Client: The site on peptide methionine sulfoxide reductase MsrB is mostly loops, with exposed aromatic rings set among charged and polar groups. How does a helical minibinder cover those rings while satisfying their polar neighbours?

The target sequence is: MHKGGLQLAQNKIEKSEEEWKKILTPEQYHVLRQKGTEKPFSGNLYYNKEKGVYTCAACGQELFSSDTKFESGTGWPSFYDAISSDKVRLKEDNSYFMHRIEVVCSRCGSHLGHVFEDGPVPTGKRYCINSVSLGFEKEEEAEREEK

The starting binder is: QEEEEEEEEEEEEMREIVEGLTFEEMAEPLYDGLWSIPDPARIVKKLEEMKEAESLEEKVRKLREILRENPPLKGAFKALRELLEKKKREKRRQ

This is the structural model for those sequences.
């Protein structure tokens, strides 16, 4: 089920890029596997206000909770924290003469977006994530009421 | 005088980029640059206006405005120069 952050290799998913192309749409493959960036304001999940969990579109790992989502005005889904620190991996990204921190799915290595230090309390962080990199599992109201 | 030469050189580079890259190739690095900009919607609109412009000269003028008004996009512009040079090298090897 869950694993400690020190044992990430046990739950890694490895597929060939050819296998990924069969599973992902062309747009998903471009963003998740080739580090593309979706056009701002084009993704459906930017506007999503429903409660639930955002997952990696490639492998299904839970990444962000709706509880940490905030309206940033940037045109990309924004979160002030990951659902758990071991679900994402942060990498220095010096491409294009910019010094940024890339966010990848810790399970499959897919590109999600970047994290910045201009976010809101409590963390001060803004995880700026491509909508195309995410799936969404809605929290059903009937399920909550049943407990 | 030196500034005039640098501006002419930058203008030529912008022209080469607009001629040598598709809009999609230009747009993606510029979209990447917007992650840190306070009002990305305005810049996205200007990029769409550049896409729809009828002439090379108008496209170049709009790109120049975007870059001069938004200094954080300097890195994206350098990336476009490198992409163009990579495409030129690939053509020479054919």
């Amino acid at each position: 089920m869950h694993k400690g952050g020190l044992q990430l290799a046990q739950n890694k998913i490895e597929k060939s890029e050819e296998e990924w192309k069969k599973i992902l749409t062309p747009e998903q493959y471009h963003v998740l596997r080739q580090k593309g960036t979706e056009k701002p304001f084009s993704g459906n999940l930017y506007y999503n206000k429903e409660k639930g969990v955002y997952t990696c579109a490639a492998c299904g790992q839970e990444l962000f909770s709706s509880d940490t989502k905030f309206e940033s005005g940037t045109g990309w889904p924004s979160f002030y924290d990951a659902i758990s620190s071991d679900k994402v991996r942060l990498k220095e990204d010096n491409s294009y003469f910019m010094h940024r921190i890339e966010v990848v799915c810790s399970r499959c290595g897919s590109h999600l977006g970047h994290v910045f230090e201009d976010g809101p309390v409590p963390t001060g962080k803004r995880y700026c994530i491509n909508s195309v990199s995410l799936g969404f599992e809605k929290e059903e109201e009937a399920e909550r009421e049943e407990k | 005088q030196e500034e005039e030469e640098e501006e002419e050189e930058e203008e030529e580079e912008m022209r080469e980029i607009v001629e040598g890259l598709t809009f999609e190739e230009m747009a993606e690095p510029l979209y990447d640059g917007l992650w840190s900009i306070p009002d990305p919607a305005r810049i996205v609109k200007k990029l769409e206006e550049m896409k729809e412009a009828e002439s090379l000269e108008e496209k170049v003028r709009k790109l120049r405005e975007i870059l001069r008004e938004n200094p954080p996009l300097k890195g994206a512009f350098k990336a476009l120069r490198e992409l163009l040079e990579k495409k030129k090298r690939e053509k020479r090897r054919q």

Consultant: Substitutions let us probe that balance. All structures and outcomes here are computed, with each effect judged by a structure prediction model's interface score and nothing measured in a lab.

Initially, the binder's second helix sets E28 against target H30 and T37, Y31 against target K39 and P40, and L34 and W35 against target W76. Its third helix meets target K39, P40 and F41, and its fifth meets target Y96 and F97.

Client: What does A41V/G75L do, in the binder's third and fifth helices?

Consultant: It ranks worse than the starting design. V41 keeps alanine's contact with target F41. G75 only grazes target Y96 and F97, whereas L75 rests on target M98. An added hydrophobic contact evidently guarantees nothing, though this pair alone cannot show which substitution is responsible.

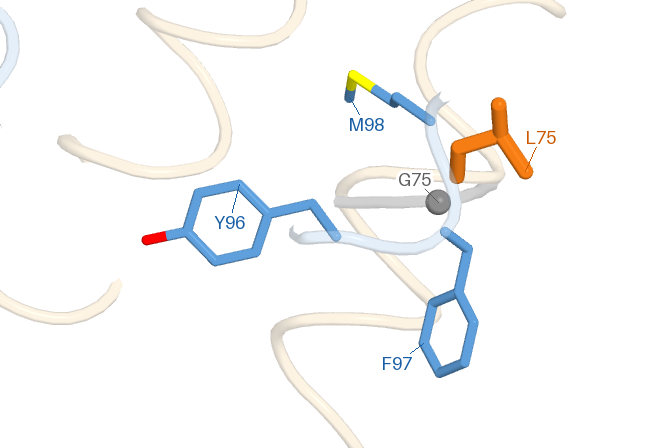
G75L is shown near target Y96, F97 and M98, with the old side chain gray, the new one orange and target residues blue, as in all the close-ups. The close-ups each come from a single predicted structure, whose polar contacts are dashed; a bond that most other predictions lack is treated as absent in the text.

Client: And Y31E/G33Y, both in the second helix?

Consultant: That candidate ranks far worse, and the model cannot place it reliably. It removes the ring lying against target K39 and P40, and adds a bulky one where glycine just brushes target M98. Lost packing or crowding could each explain the result.

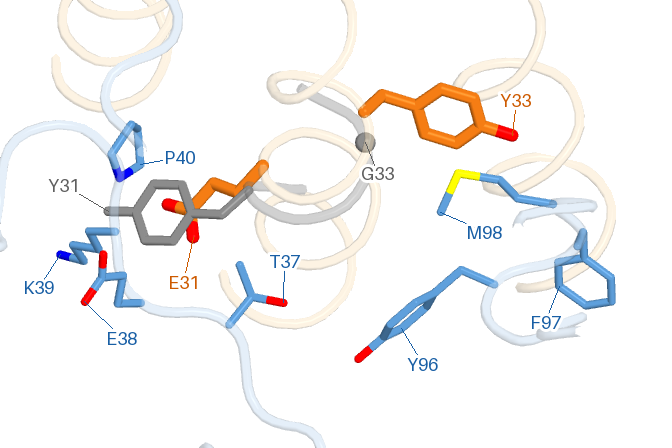
Y31E/G33Y is shown with target T37, K39, P40, Y96, F97 and M98.

Client: How does E28N/Y31L fare?

Consultant: It is predicted to bind far more weakly, with no dependable binding geometry. Binder E28 normally hydrogen-bonds to target H30 and the backbone of T37. Asparagine is shorter and uncharged, while leucine lacks the broad face of Y31, so both contact patches may suffer.

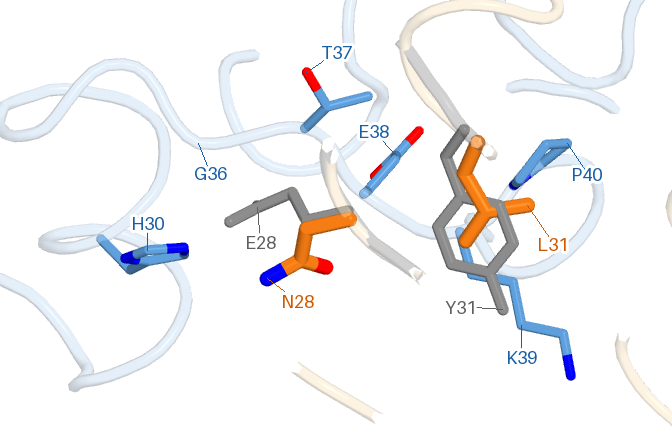
E28N/Y31L is laid onto the earlier design's pose beside target H30, G36, T37, K39 and P40.

Client: What about E28R alone?

Consultant: It is greatly inferior by the score, and its placement is uncertain. Glutamate accepts hydrogen bonds, whereas arginine's side chain donates them and carries the opposite charge. I infer that target H30 and the T37 backbone suit an acceptor here.

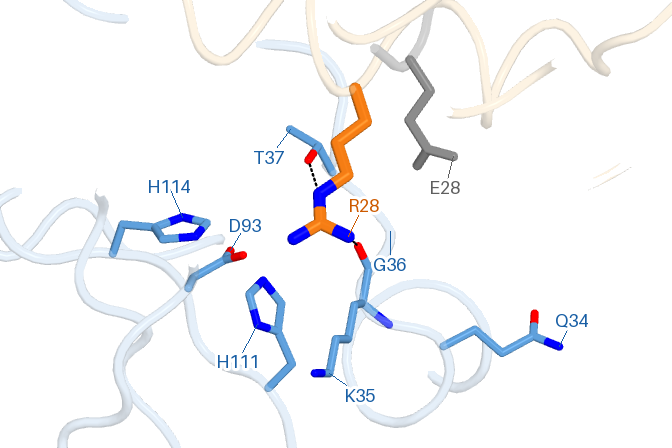
E28R is shown with target residues including K35, G36, T37, H111 and H114.

Client: What happens with L34V/E48D, in the second and third helices?

Consultant: The pair ranks worse. V34 still touches target W76, and D48 retains the salt bridge to target K39. The contacts therefore don't explain the drop, although both side chains are shorter and may reach their partners less comfortably.

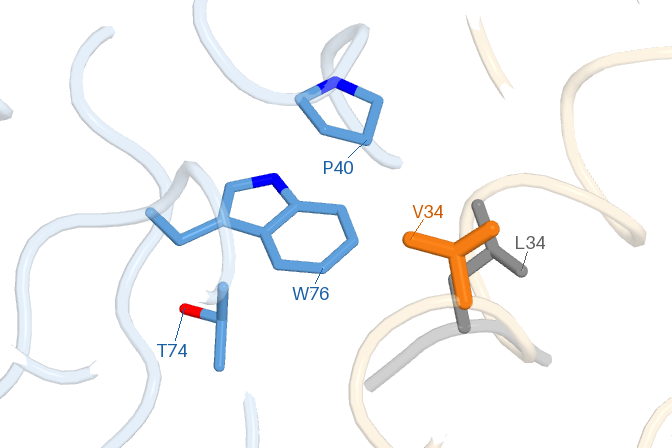
L34V is shown with target P40, T74 and W76.

Client: And E28R/Y31R?

Consultant: Predicted binding is much weaker, and no trustworthy arrangement emerges. The glutamate's hydrogen bonds and the tyrosine's ring give way to positive charges, one beside target K39. Since E28R is already very damaging alone, this says little about Y31R.

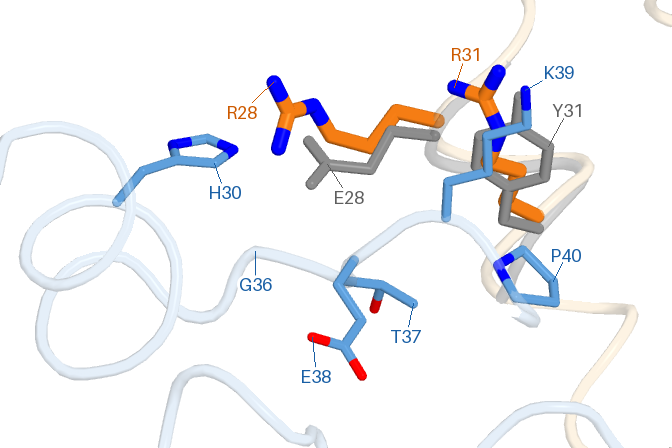
E28R/Y31R is laid onto the earlier design's pose near target H30, T37, K39 and P40.

Client: How does L34F/A41G compare?

Consultant: It ranks far worse, without a reliable docked structure. A rigid phenyl ring may fit poorly where leucine meets target W76. Glycine also removes the methyl group touching target F41 and tends to destabilize helices, so either substitution could be at fault.

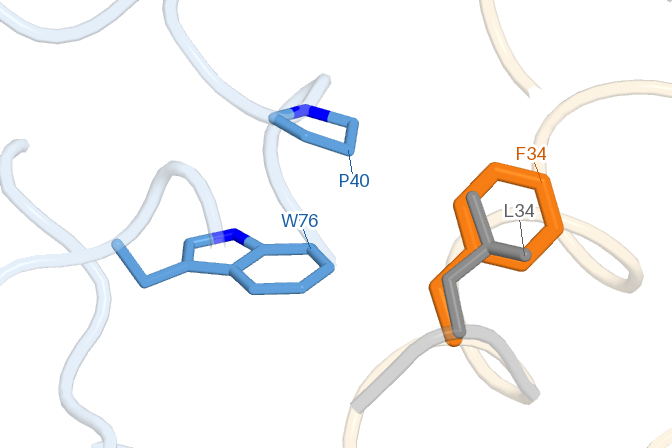
L34F is shown beside target P40 and W76.

Client: What does E28S give?

Consultant: It is inferior by the score, though less severely than E28R. Serine keeps a hydrogen bond to the target's T37 backbone but loses the one to H30, along with the packing around H30, G36 and T37. Glutamate's reach and carboxylate probably both help. The starting binder remains the best design so far.

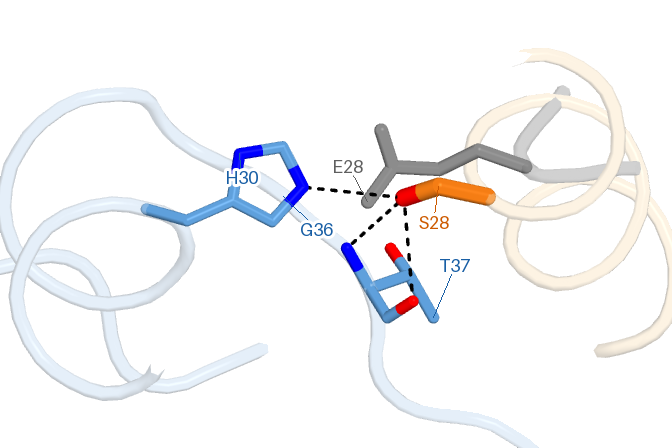
E28S is shown with target H30, G36 and T37.

Client: What about S36N, late in the second helix?

Consultant: It ranks about the same. Serine skims target F116 and R126, and asparagine skims target R100 and F116. Neither makes a firm contact in this setting, and serine stays.

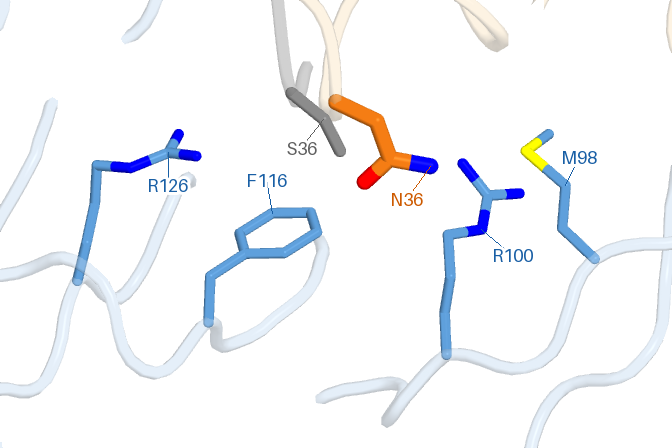
S36N is shown among target M98, R100, F116 and R126.

Client: And L83R, in the fifth helix?

Consultant: The score is essentially unchanged. Neither side chain touches the target consistently, which probably explains why exchanging a hydrophobic residue for a charged one matters so little. Leucine is retained.

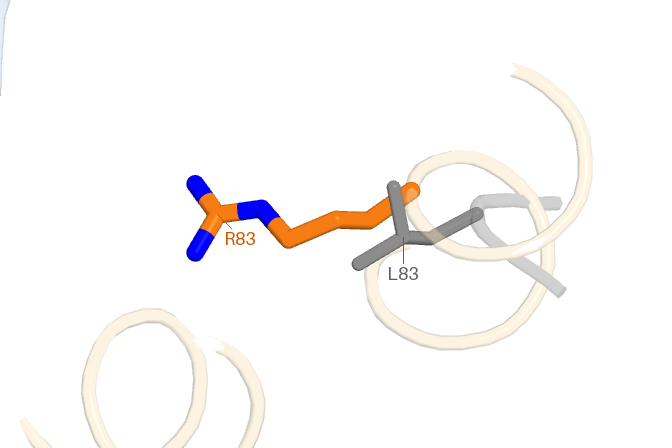
L83R is shown with no target residue close enough to be drawn.

Client: What does W35M do in the second helix?

Consultant: It is predicted to bind more tightly and becomes the best design so far. Methionine keeps tryptophan's contacts with target T37, W76, F116 and C128, and the backbone hydrogen bond to target R126, while giving up target G113, H114 and N130. Elsewhere, binder S36 now settles against target F116, and binder P40 leaves target F41.

MsrB repairs oxidized methionine, so a pocket suited to this side chain is plausible. A flexible thioether may simply fit better than a wide indole, despite touching less.

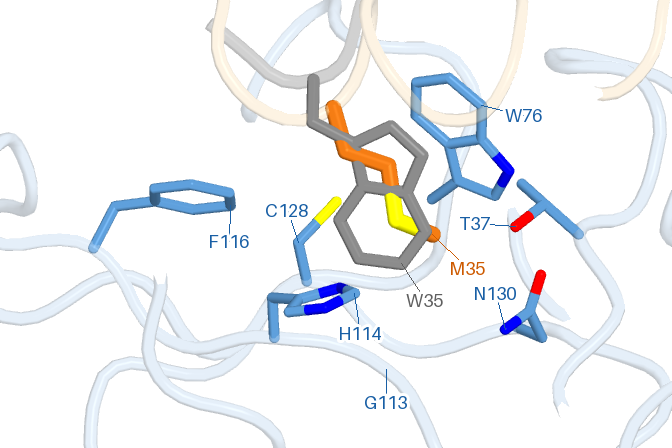
W35M is shown with target T37, W76, H114, F116, C128 and N130.

Client: With M35 in place, how does A41V fare alone?

Consultant: It ranks about level, so alanine stays. Both residues contact target F41. This points toward G75L as the liability in the earlier pair, although the background has changed since then.

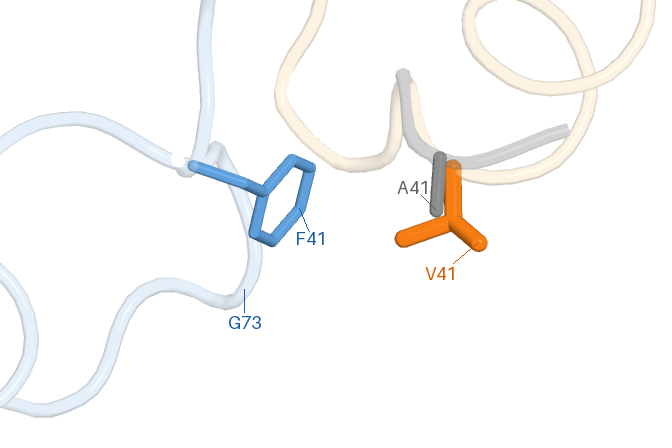
A41V is shown with target F41 and G73.

Client: And L34R/V44T?

Consultant: That candidate is far inferior by the score, and the model finds no convincing placement. It puts a charge where leucine meets target W76 and a hydroxyl where valine meets target P40. Making these hydrophobic contacts polar is a likely cost, but their shares cannot be separated.

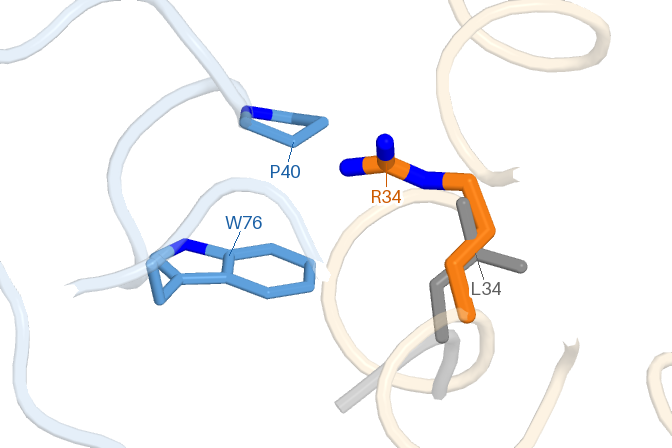
L34R is shown near target P40 and W76.

Client: What about L34M?

Consultant: It ranks better and is carried forward alongside M35. Target W76 remains the partner, so the contacts alone don't explain the gain. Methionine's unbranched chain and polarizable sulfur may settle against the indole more comfortably than leucine does.

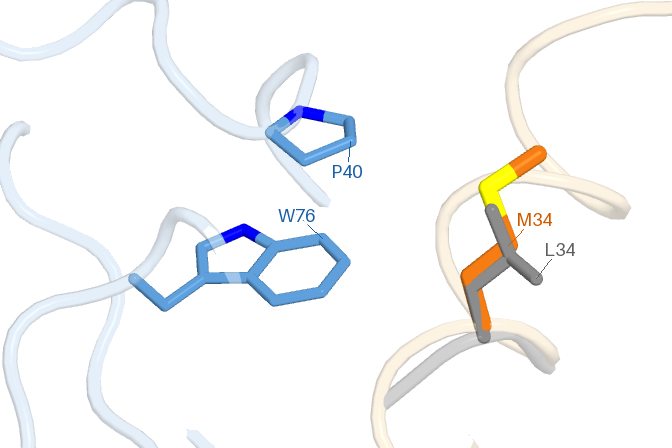
L34M is shown against target P40 and W76.

Client: How does P38L/A41R do, in the loop after the second helix and in the third helix?

Consultant: It is superior by the score, and both substitutions are kept. Proline only grazes target S72, G73 and T74, whereas leucine lies against target D118 and R126, presumably along their nonpolar portions. Binder R41 keeps the contact with target F41 and might add a cation–π attraction. Either or both could supply the gain.

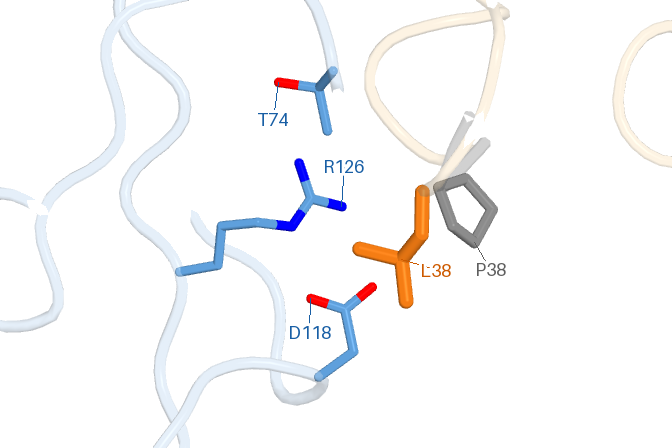
P38L is shown with target T74, D118 and R126.

Client: What happens with E48A?

Consultant: Predicted binding is about the same, and glutamate stays. Alanine loses the salt bridge to target K39 and makes no lasting contact in its place. Exposed ion pairs often contribute little because water competes for both charges. That also casts suspicion on L34V in the earlier L34V/E48D pair, without proving it.

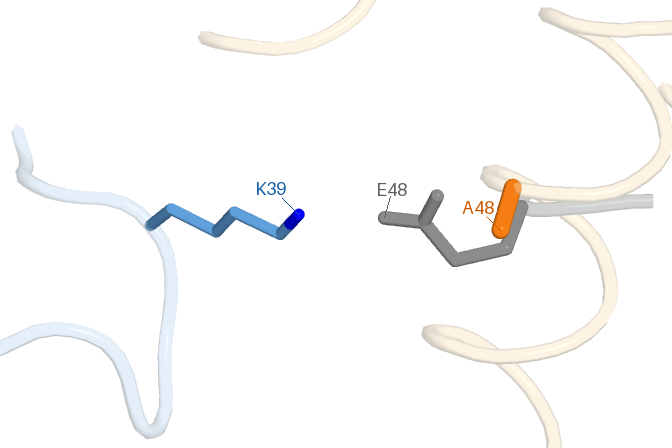
E48A is shown beside target K39.

Client: And D32T/A79H, in the second and fifth helices?

Consultant: This candidate is predicted to bind more tightly, and both substitutions are adopted. Binder T32 exchanges aspartate's salt bridge with target R100 for a hydrogen bond. It keeps the backbone hydrogen bond to R100, the hydrogen bond to target T37, and the packing against target T37 and Y96. Binder H79 reaches both target Y96 and F97, where alanine meets only Y96. Broader ring contact or a better polar fit may help, but neither substitution is tested alone.

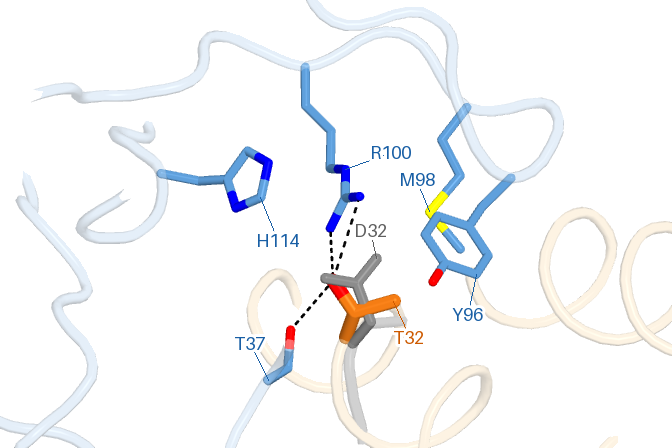
D32T is shown with target T37, Y96, M98, R100 and H114.

Client: Which design comes out best overall?

Consultant: The one combining D32T/L34M/W35M/P38L/A41R/A79H. It ranks far better than the start, and its predicted interface is confident.

Its sequence is: QEEEEEEEEEEEEMREIVEGLTFEEMAEPLYTGMMSILDPRRIVKKLEEMKEAESLEEKVRKLREILRENPPLKGAFKHLRELLEKKKREKRRQ

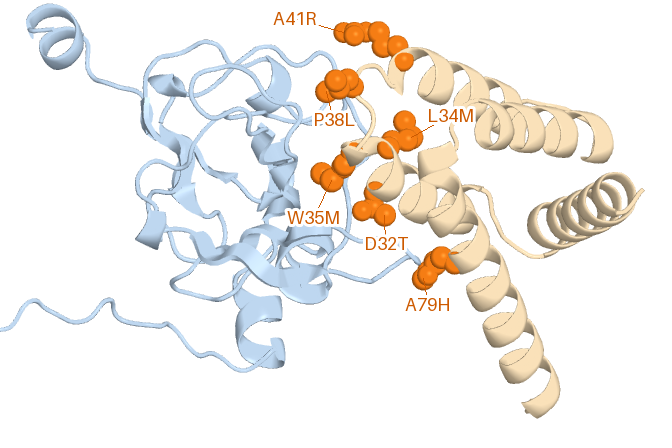
The whole final complex is shown with the target pale blue, the binder pale orange and side chains that differ from the start as orange spheres.

Client: So what does this target want from a binder?

Consultant: The predictions favor an interface centred on the binder's second helix. The clearest preferences are glutamate at 28, hydrogen-bonding to target H30 and the T37 backbone, and flexible methionines at 34 and 35, the first against target W76 and the second among T37, W76, F116 and C128. Tyrosine at 31, over target K39 and P40, looks worth keeping, though it is only ever replaced in pairs.

Around that core, paired results favor binder T32 for hydrogen bonds to target T37 and R100, L38 against target D118 and R126, R41 beside target F41, and H79 across target Y96 and F97. Binder V44 supplies nonpolar contact with target P40 and F41. The salt bridge from binder 48 appears dispensable, and binder 83 tolerates a charge.

The predictions argue against arginine or serine at binder 28. More tentatively, they discourage branched, aromatic or charged replacements for methionine at 34, and added bulk at 33 or 75. Overall, they favor side chains that fit the site over those that merely touch more of it.